# Fitting an antibody to a Sphingomonas DUF1963 protein

How does an antibody grip a surface that mixes charged, polar and greasy groups? This site on a DUF1963 domain-containing protein from Sphingomonas has an acidic loop, basic side chains and exposed aromatic rings. A binder has to cover the nonpolar parts while giving new partners to any polar groups it takes away from water.

Target: MTTEKTQGDAAAILKRIGLELPPTAKSEFAEQNSGQDDSARLVAVMPMGDWKALLARLPMPESDQAPFEAEANFHLGADKGQWTPGKAKGLETVQLPWHGGAESLNLGIAPAGQDEVRLFIYWYQL

Starting antibody Fv: VH: QVQLVESGGGVVKPGGSLRVSCVVSGFTFSKANMHWVRQAPGKGLEWVSSIMAEDNYTNYAESVKGRFTISRDNAKNSLYLQMNSLRAEDTAVYYCARIGAGRSSGGALNPWGQGTLVTVSS VL: QAVVTQPPSVSGAPGQRVIISCTGSGSSRVLAYGVHWYQQLPGTAPKLLIYGNNKRPSGVPDRFSGSKSGTSASLAITGLQAEDEADYYCQSVLHAPILVFGGGTKLTVL

Structure prediction before any mutation:
């Protein structure tokens, strides 16, 4: 994590969520909010191959053969500041019930140049 | 003491507009995700709309999308539902509710307000 | 489309046990976030009765219990009392933060 403008609590967020990113992932944005219910947002860029390996470890819904949705960012909330999933071209999203359904883990994936992807993570307690 | 108090219900003609409000106390409103739920006379509960505290992201039931607008004013501890192009089927008691605090609630609504009646009558 | 179904009515005599079902269909995600139950007495707002499938808020008697298996959930009321006569609703999260309610069940105490 050598980009000073994008450094933040990414490691703490990932530990809290229980999600491990590949070592090649580069954080572009990390934000954590405390409230009645906690939330976190993270943006990372990684090689496509590492994304595919991560995707294979995720608990995708059993009945969804194509679990990602191309149409909407309704899983990722509103654009705000550096959090701009609404501007990502080719964005696909999925929502995963997380930690027994007490939380929601929302993921967006978009192309990020040659052989790379940008991963949007929006996690919150219910 | 957590309290949610709805107001602003009344009688309006089809095609009319009305705004209902919910004033809260007893919790940090600015950090709470809030919902509107309605109940037509003699009918069941229907989720209407939500607003997320962190980013004010809004969601609507398909039956009200494009006609209703949820909003909040954190300085006034107030939640609003602006209802436009009202139809007879919008006649209901409108409840505001908070999603319960913390991990253990799992998306349960607690508490609920007492409700405010909106009647759309031609 | 995801649908959550409850029987429209159930009945029982005082002291008996009744079960109210909550069945999800139309999506494998129905009930995936868990099931919550509300009691609505006539002329009042709904009151949280069971949350997270089987947990009782403080002040709810232990004769109310809940369970969930797959896309089906149940509320059980034992030792039925006259004051239990009410409407009962199940609720889940469809796609967070979007909520879905069952159609409600009227409990009559005979």

All structures and binding outcomes here come from computation, not experiment. Antibody residues carry H: for the heavy chain or L: for the light chain, and target residues have no prefix. Numbering runs sequentially along each chain.

In the starting model, CDR-H2 forms salt bridges with Arg41, CDR-L1 lies against Pro97, and CDR-L3 reaches Gln95 and Tyr124. Each mutant is built on the running best and compared with it.

## 1. H:M52F

Is H:M52F tolerated without loss of predicted affinity?

Prediction: Yes, with affinity about unchanged. H:Met52 in CDR-H2 has no consistent target partner, whereas phenylalanine rests against Tyr124. Nearby, H:Tyr57 leaves Phe74 and Ala78, and H:Asp55 loses its hydrogen bond to the Ala78 backbone. The gains and losses may cancel. The starting design stays.

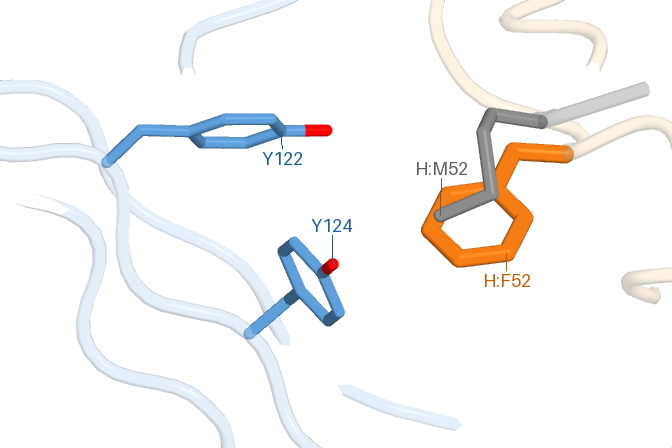
H:M52F near Tyr122 and Tyr124, with the old side chain gray, the new one orange and target residues blue. Dashes in these pictures mark polar contacts in a single prediction; the text follows the consensus of the predictions, so the two can differ.

## 2. H:E54P + H:D55T + H:Y57N + H:G106S

Quick check on these four mutations: gain, loss, or wash?

Prediction: A large loss. The mutant cannot be placed reliably on the target. It gives up the CDR-H2 carboxylates that paired with Arg41 and the ring that covered Phe74, Gly77 and Ala78, while H:Gly106 only grazed Leu126. Losing charge pairing and packing together is a plausible cause, but no single mutation can be blamed.

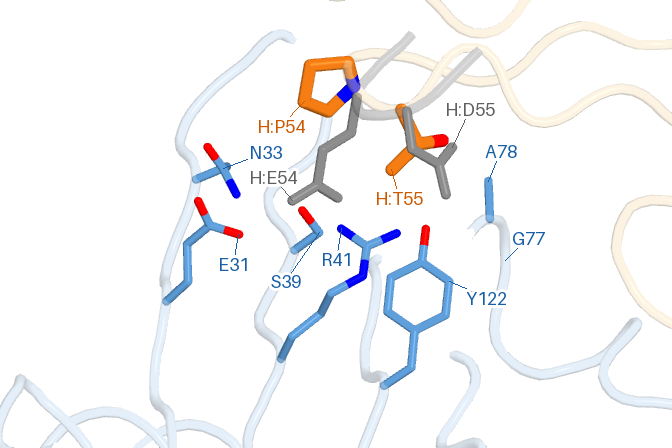
H:E54P + H:D55T laid onto the earlier pose, near Asn33, Ser39, Arg41 and Ala78.

## 3. H:A101L

True or false: compared with the running best, H:A101L changes modelled binding very little.

Prediction: True. H:Ala101 in CDR-H3 only brushes Gln36, and the larger leucine finds no lasting contact, so its extra nonpolar surface seems to go unused. A hydrogen bond from the L:Ala96 backbone to Tyr124 disappears without evident cost. The mutation is not kept.

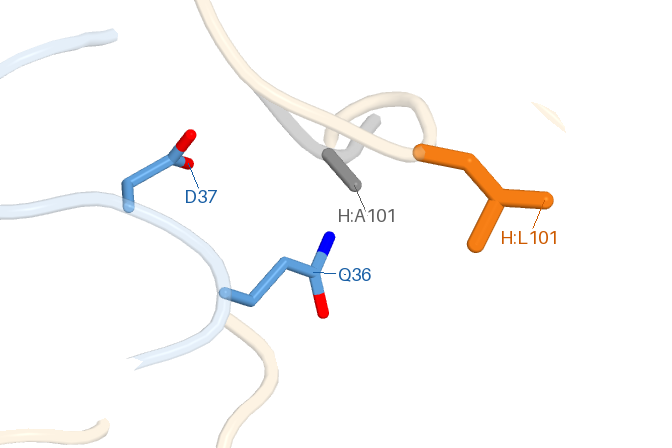
H:A101L with Gln36 and Asp37.

## 4. L:Y33V

Is the effect of L:Y33V on predicted affinity positive, negative, or null?

Prediction: Strongly negative. L:Tyr33 in CDR-L1 hydrogen-bonds to Gln95 and Ser104 while lying against Pro97, Gly101 and Leu126. With valine, no dependable binding arrangement emerges. A short, branched side chain probably cannot span the patch that the flat ring covers.

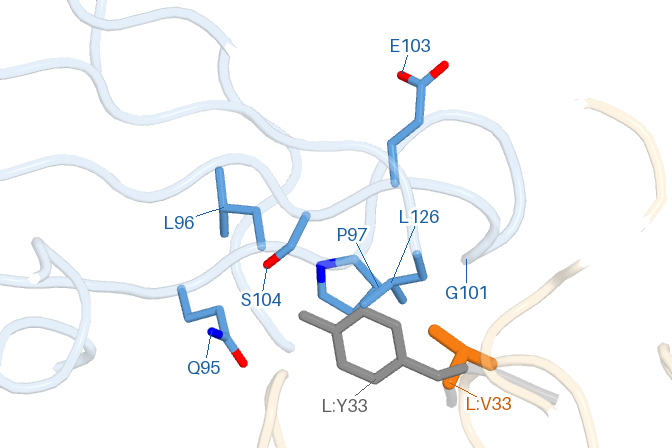
L:Y33V laid onto the earlier pose, among Gln95, Pro97, Ser104 and Leu126.

## 5. L:G34N

Is L:G34N tolerated without loss of computed affinity?

Prediction: Yes, and affinity even improves. L:Gly34 has no regular target contact, but asparagine here makes a backbone-to-backbone hydrogen bond with Gly101. L:His95 also settles against Phe74. Glycine has the same backbone groups, so asparagine may help by restricting CDR-L1 to a suitable shape. This mutant becomes the running best.

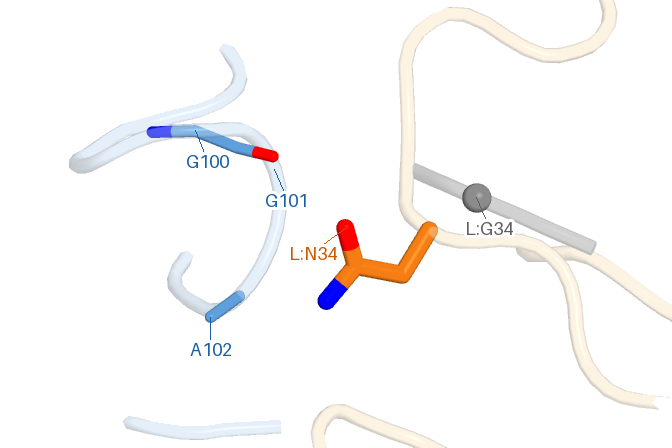
L:G34N beside Gly100, Gly101 and Ala102.

## 6. H:R98L

Quick check on H:R98L: gain, loss, or wash?

Prediction: Loss. H:Arg98, at the base of CDR-H3, makes only glancing contact with Gln36, and leucine makes none that persists. That alone hardly explains the result. Removing the charge may shift neighboring loops, since H:Glu54 trades Ser39 for Tyr122 and H:Tyr57 leaves Ala78. Arginine stays.

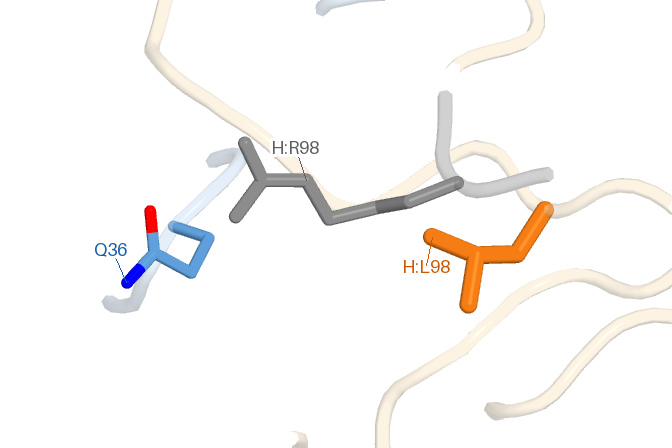
H:R98L with Gln36.

## 7. H:G100D + H:A101D + H:G106N

True or false: these CDR-H3 mutations change predicted binding very little.

Prediction: True. All three original residues merely skim the target. H:Asp101 now leans on Gln36 and H:Asn106 on Ala102, while H:Asp100 has no stable partner. The added packing may only repay the cost of pulling polar groups from water. The running best is unchanged.

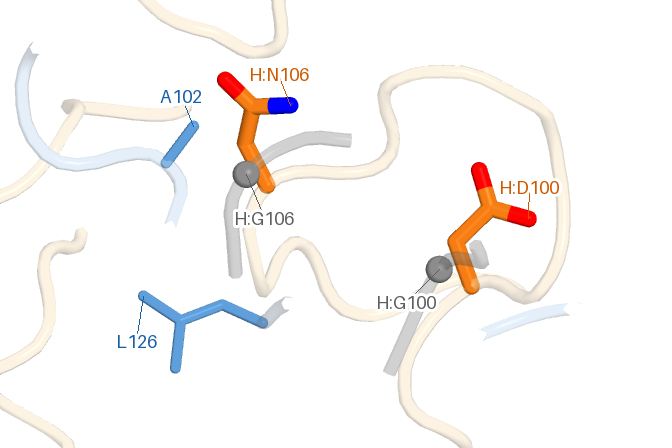
H:G106N + H:G100D with Ala102 and Leu126.

## 8. H:E54D + L:S28K + L:N34L + L:H95G

Is this combination's effect on modelled affinity positive, negative, or null?

Prediction: Negative. H:Asp54 holds on to Ser39 and Arg41, which points suspicion at the light chain. L:Lys28 loses serine's hydrogen bond to Ser63. L:Leu34 touches Gly101 and Ala102 but lacks the backbone bond, and L:Gly95 exchanges packing against Phe74 for a backbone bond to Gln95. The effects cannot be separated, and the mutant is dropped.

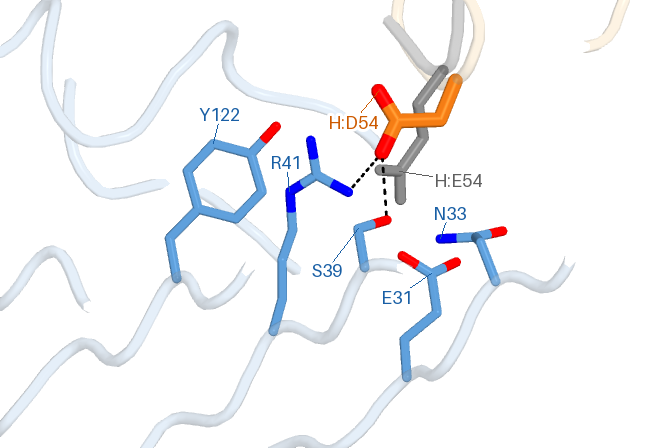
H:E54D near Glu31, Ser39 and Arg41.

## 9. H:G102R

Is H:G102R tolerated without loss of predicted affinity?

Prediction: Yes, with affinity essentially the same. H:Gly102 sits at the fringe of Gln36, Asp37 and Leu126. Arginine could in principle pair with Asp37, but it only grazes it and forms no salt bridge. L:His95 also loses Phe74. Glycine stays.

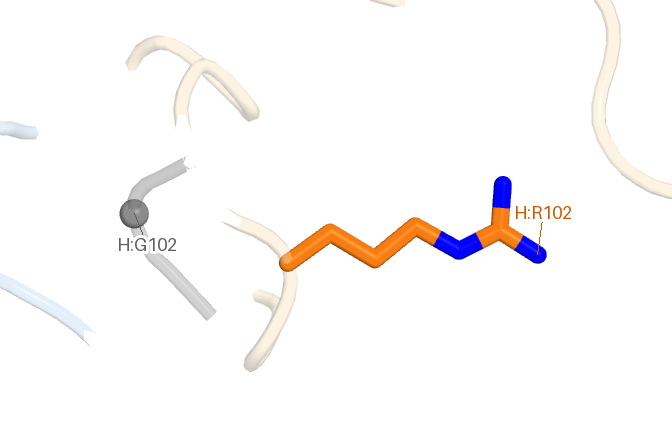
H:G102R with the old binder laid onto the new pose and no target residue close enough to draw.

## 10. H:E54D + H:A101V + H:L109T + L:A32P

Quick check on this set: gain, loss, or wash?

Prediction: A large gain. The shorter H:Asp54 keeps the Arg41 salt bridge and, though it loses the bond to Ser39, no longer sits near the like-charged Glu31. L:Pro32 meets Pro97 as alanine did and may stiffen CDR-L1. H:Val101 stays peripheral, and H:109 has no settled contact before or after.

Elsewhere, CDR-H1 engages: H:Thr28 meets Gln36, and H:Lys31 bonds to Asn33 and rests on Gly35. Less repulsion and a firmer loop could both contribute, but the credit belongs to the set. All four mutations carry forward.

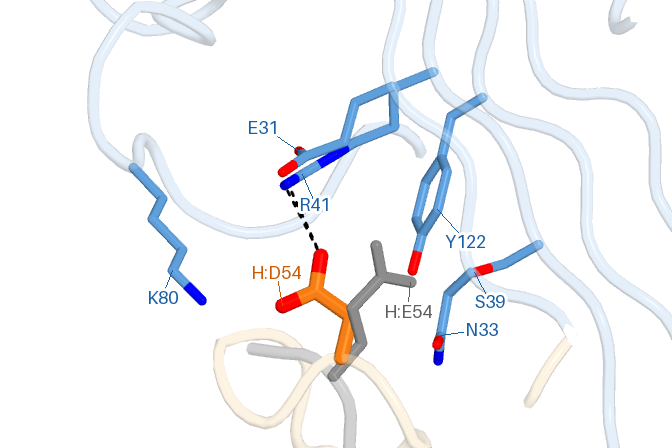
H:E54D with Glu31, Ser39, Arg41 and Lys80.

## 11. H:G102L + H:R103F + L:Y33S + L:A96G

True or false: compared with the running best, these mutations change computed binding very little.

Prediction: False; binding deteriorates sharply. The model finds no convincing complex. The mutations remove the charge that paired H:Arg103 with Asp38, the L:Tyr33 ring, and the methyl group of L:Ala96, which sat against Tyr124 and Leu126. H:Gly102 had only faint contacts. Given mutant 4, losing the ring might suffice, though the other mutations may add to the damage.

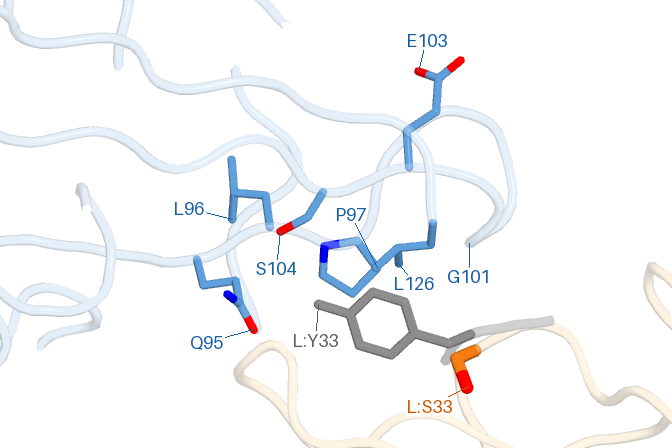
L:Y33S laid onto the earlier pose, near Gln95, Pro97, Gly101 and Leu126.

## 12. H:M52F + H:G102L + L:V93Y

Is this trio's effect on predicted affinity positive, negative, or null?

Prediction: Positive. H:Phe52 and L:Tyr93 keep their predecessors' partners, Tyr124 and Leu126 respectively, but offer broad rings that may cover them better. H:Leu102 has no persistent contact. Next door, H:Val101 gains a backbone hydrogen bond to Asp37 and meets Gln125.

H:M52F alone was neutral in the starting design, so the benefit probably involves the other mutations or the changed background. This mutant becomes the running best.

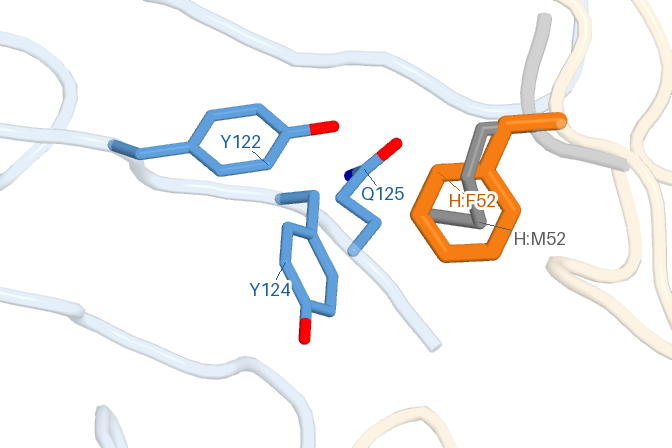
H:M52F with Tyr122, Tyr124 and Gln125.

## 13. L:Y33F + L:Y93I + L:A96G

Are these light-chain mutations tolerated without loss of modelled affinity?

Prediction: No, affinity falls steeply. L:Phe33 preserves the ring's packing but cannot hydrogen-bond to Gln95 or Ser104. L:Ile93 still reaches Leu126. L:Gly96 keeps its backbone bond to Gln95 but loses Tyr124 and Leu126, and neighboring L:Pro97 also leaves Tyr124. A smaller, more flexible residue may loosen CDR-L3, although this mutant does not isolate that effect.

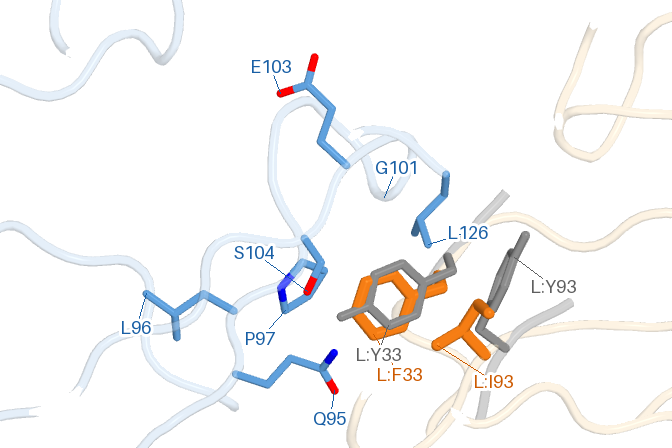
L:Y33F + L:Y93I with Gln95, Pro97, Ser104 and Leu126.

## 14. L:Y33N

Quick check on L:Y33N: gain, loss, or wash?

Prediction: A heavy loss. Asparagine can form hydrogen bonds, yet this mutant has no trustworthy placement on the target. It probably lacks both tyrosine's reach toward Gln95 and Ser104 and its broad face for Pro97 and Leu126. Small replacements fare badly here whether polar or nonpolar.

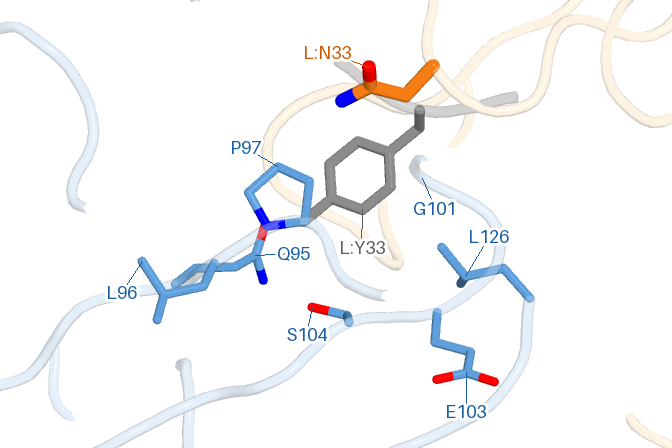
L:Y33N laid onto the earlier pose, among Gln95, Pro97, Ser104 and Leu126.

## 15. H:K31Y + H:N33Y + H:Y57P + H:G100A

True or false: these heavy-chain mutations change predicted binding very little.

Prediction: False; binding is far weaker. H:Tyr31 touches Thr3 but gives up lysine's hydrogen bonds to Asn33 and Asp37. H:Pro57 just skims Tyr122, whereas tyrosine bonded to the Phe74 backbone and covered Gly77, Tyr122 and Tyr124. H:Tyr33 retains Asp37 and adds Tyr124, while H:Ala100 remains marginal. The H:Asp54 salt bridge to Arg41 also breaks, suggesting a disturbance across the heavy-chain interface.

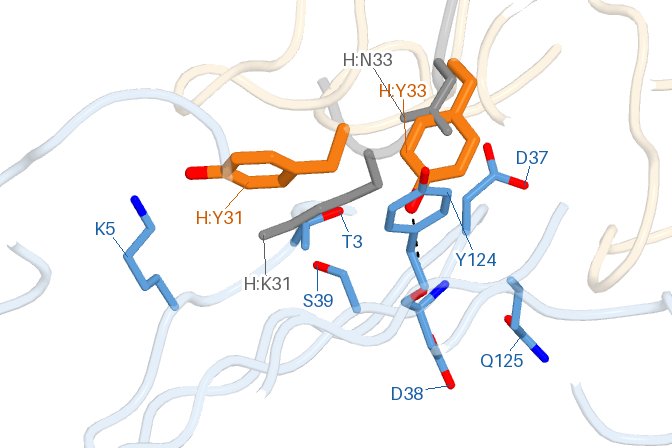
H:K31Y + H:N33Y with Thr3, Asp37 and Tyr124.

## 16. H:K31N + H:R98K + L:Y33F

Is this combination's effect on computed affinity positive, negative, or null?

Prediction: Null. H:Asn31 loses the bond to Asn33 but keeps the backbone link to Asp37 and bonds to Gln36. H:Lys98 preserves arginine's salt bridge with Asp37. L:Phe33 again packs without hydrogen bonding.

Unless the other mutations compensate, the ring at L:33 appears to matter more than its hydroxyl. That makes the CDR-L3 mutations the likelier cause of mutant 13's decline. The running best stays.

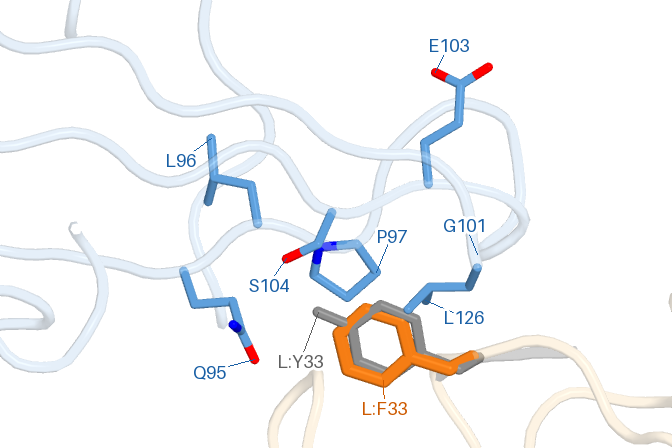
L:Y33F with Gln95, Pro97, Ser104 and Leu126.

## What this target wants

The best design overall is mutant 12, predicted to bind far better than the start, with a confidently modelled interface. It carries H:M52F + H:E54D + H:A101V + H:G102L + H:L109T + L:A32P + L:G34N + L:V93Y.

Final sequence: VH: QVQLVESGGGVVKPGGSLRVSCVVSGFTFSKANMHWVRQAPGKGLEWVSSIFADDNYTNYAESVKGRFTISRDNAKNSLYLQMNSLRAEDTAVYYCARIGVLRSSGGATNPWGQGTLVTVSS VL: QAVVTQPPSVSGAPGQRVIISCTGSGSSRVLPYNVHWYQQLPGTAPKLLIYGNNKRPSGVPDRFSGSKSGTSASLAITGLQAEDEADYYCQSYLHAPILVFGGGTKLTVL

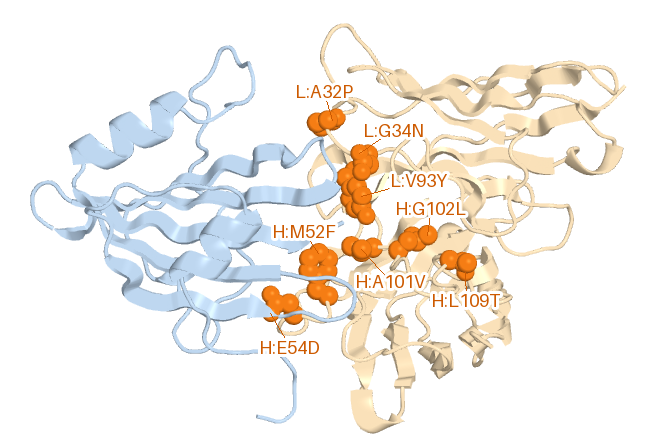
The final complex, with the target pale blue, the binder pale orange and side chains that differ from the start as orange spheres.

The predictions most clearly favor an aromatic ring at L:33, spread over Pro97, Gly101, Ser104 and Leu126. Beside it, they favor asparagine at L:34, with its backbone bonded to Gly101. The best model covers Tyr124 and Leu126 with H:Phe52, H:Tyr57, L:Tyr93 and L:Ala96, though their individual contributions remain uncertain.

On the polar side, the favored pattern is complementary charge. Acidic H:Asp54 faces Lys5 and Arg41, and H:Asp55 faces Lys80, while basic side chains at H:98 and H:103 meet Asp37 and Asp38. Backbone groups in CDR-H1 and CDR-H3 also hold Asp37.

The predictions argue against small side chains at L:33 and leucine at H:98. On the weaker evidence of combined mutations, they also discourage glycine at L:96 and removing the H:Tyr57 ring. Simply adding bulk at H:101 or H:102, where the new side chain finds no firm partner, brings no predicted gain.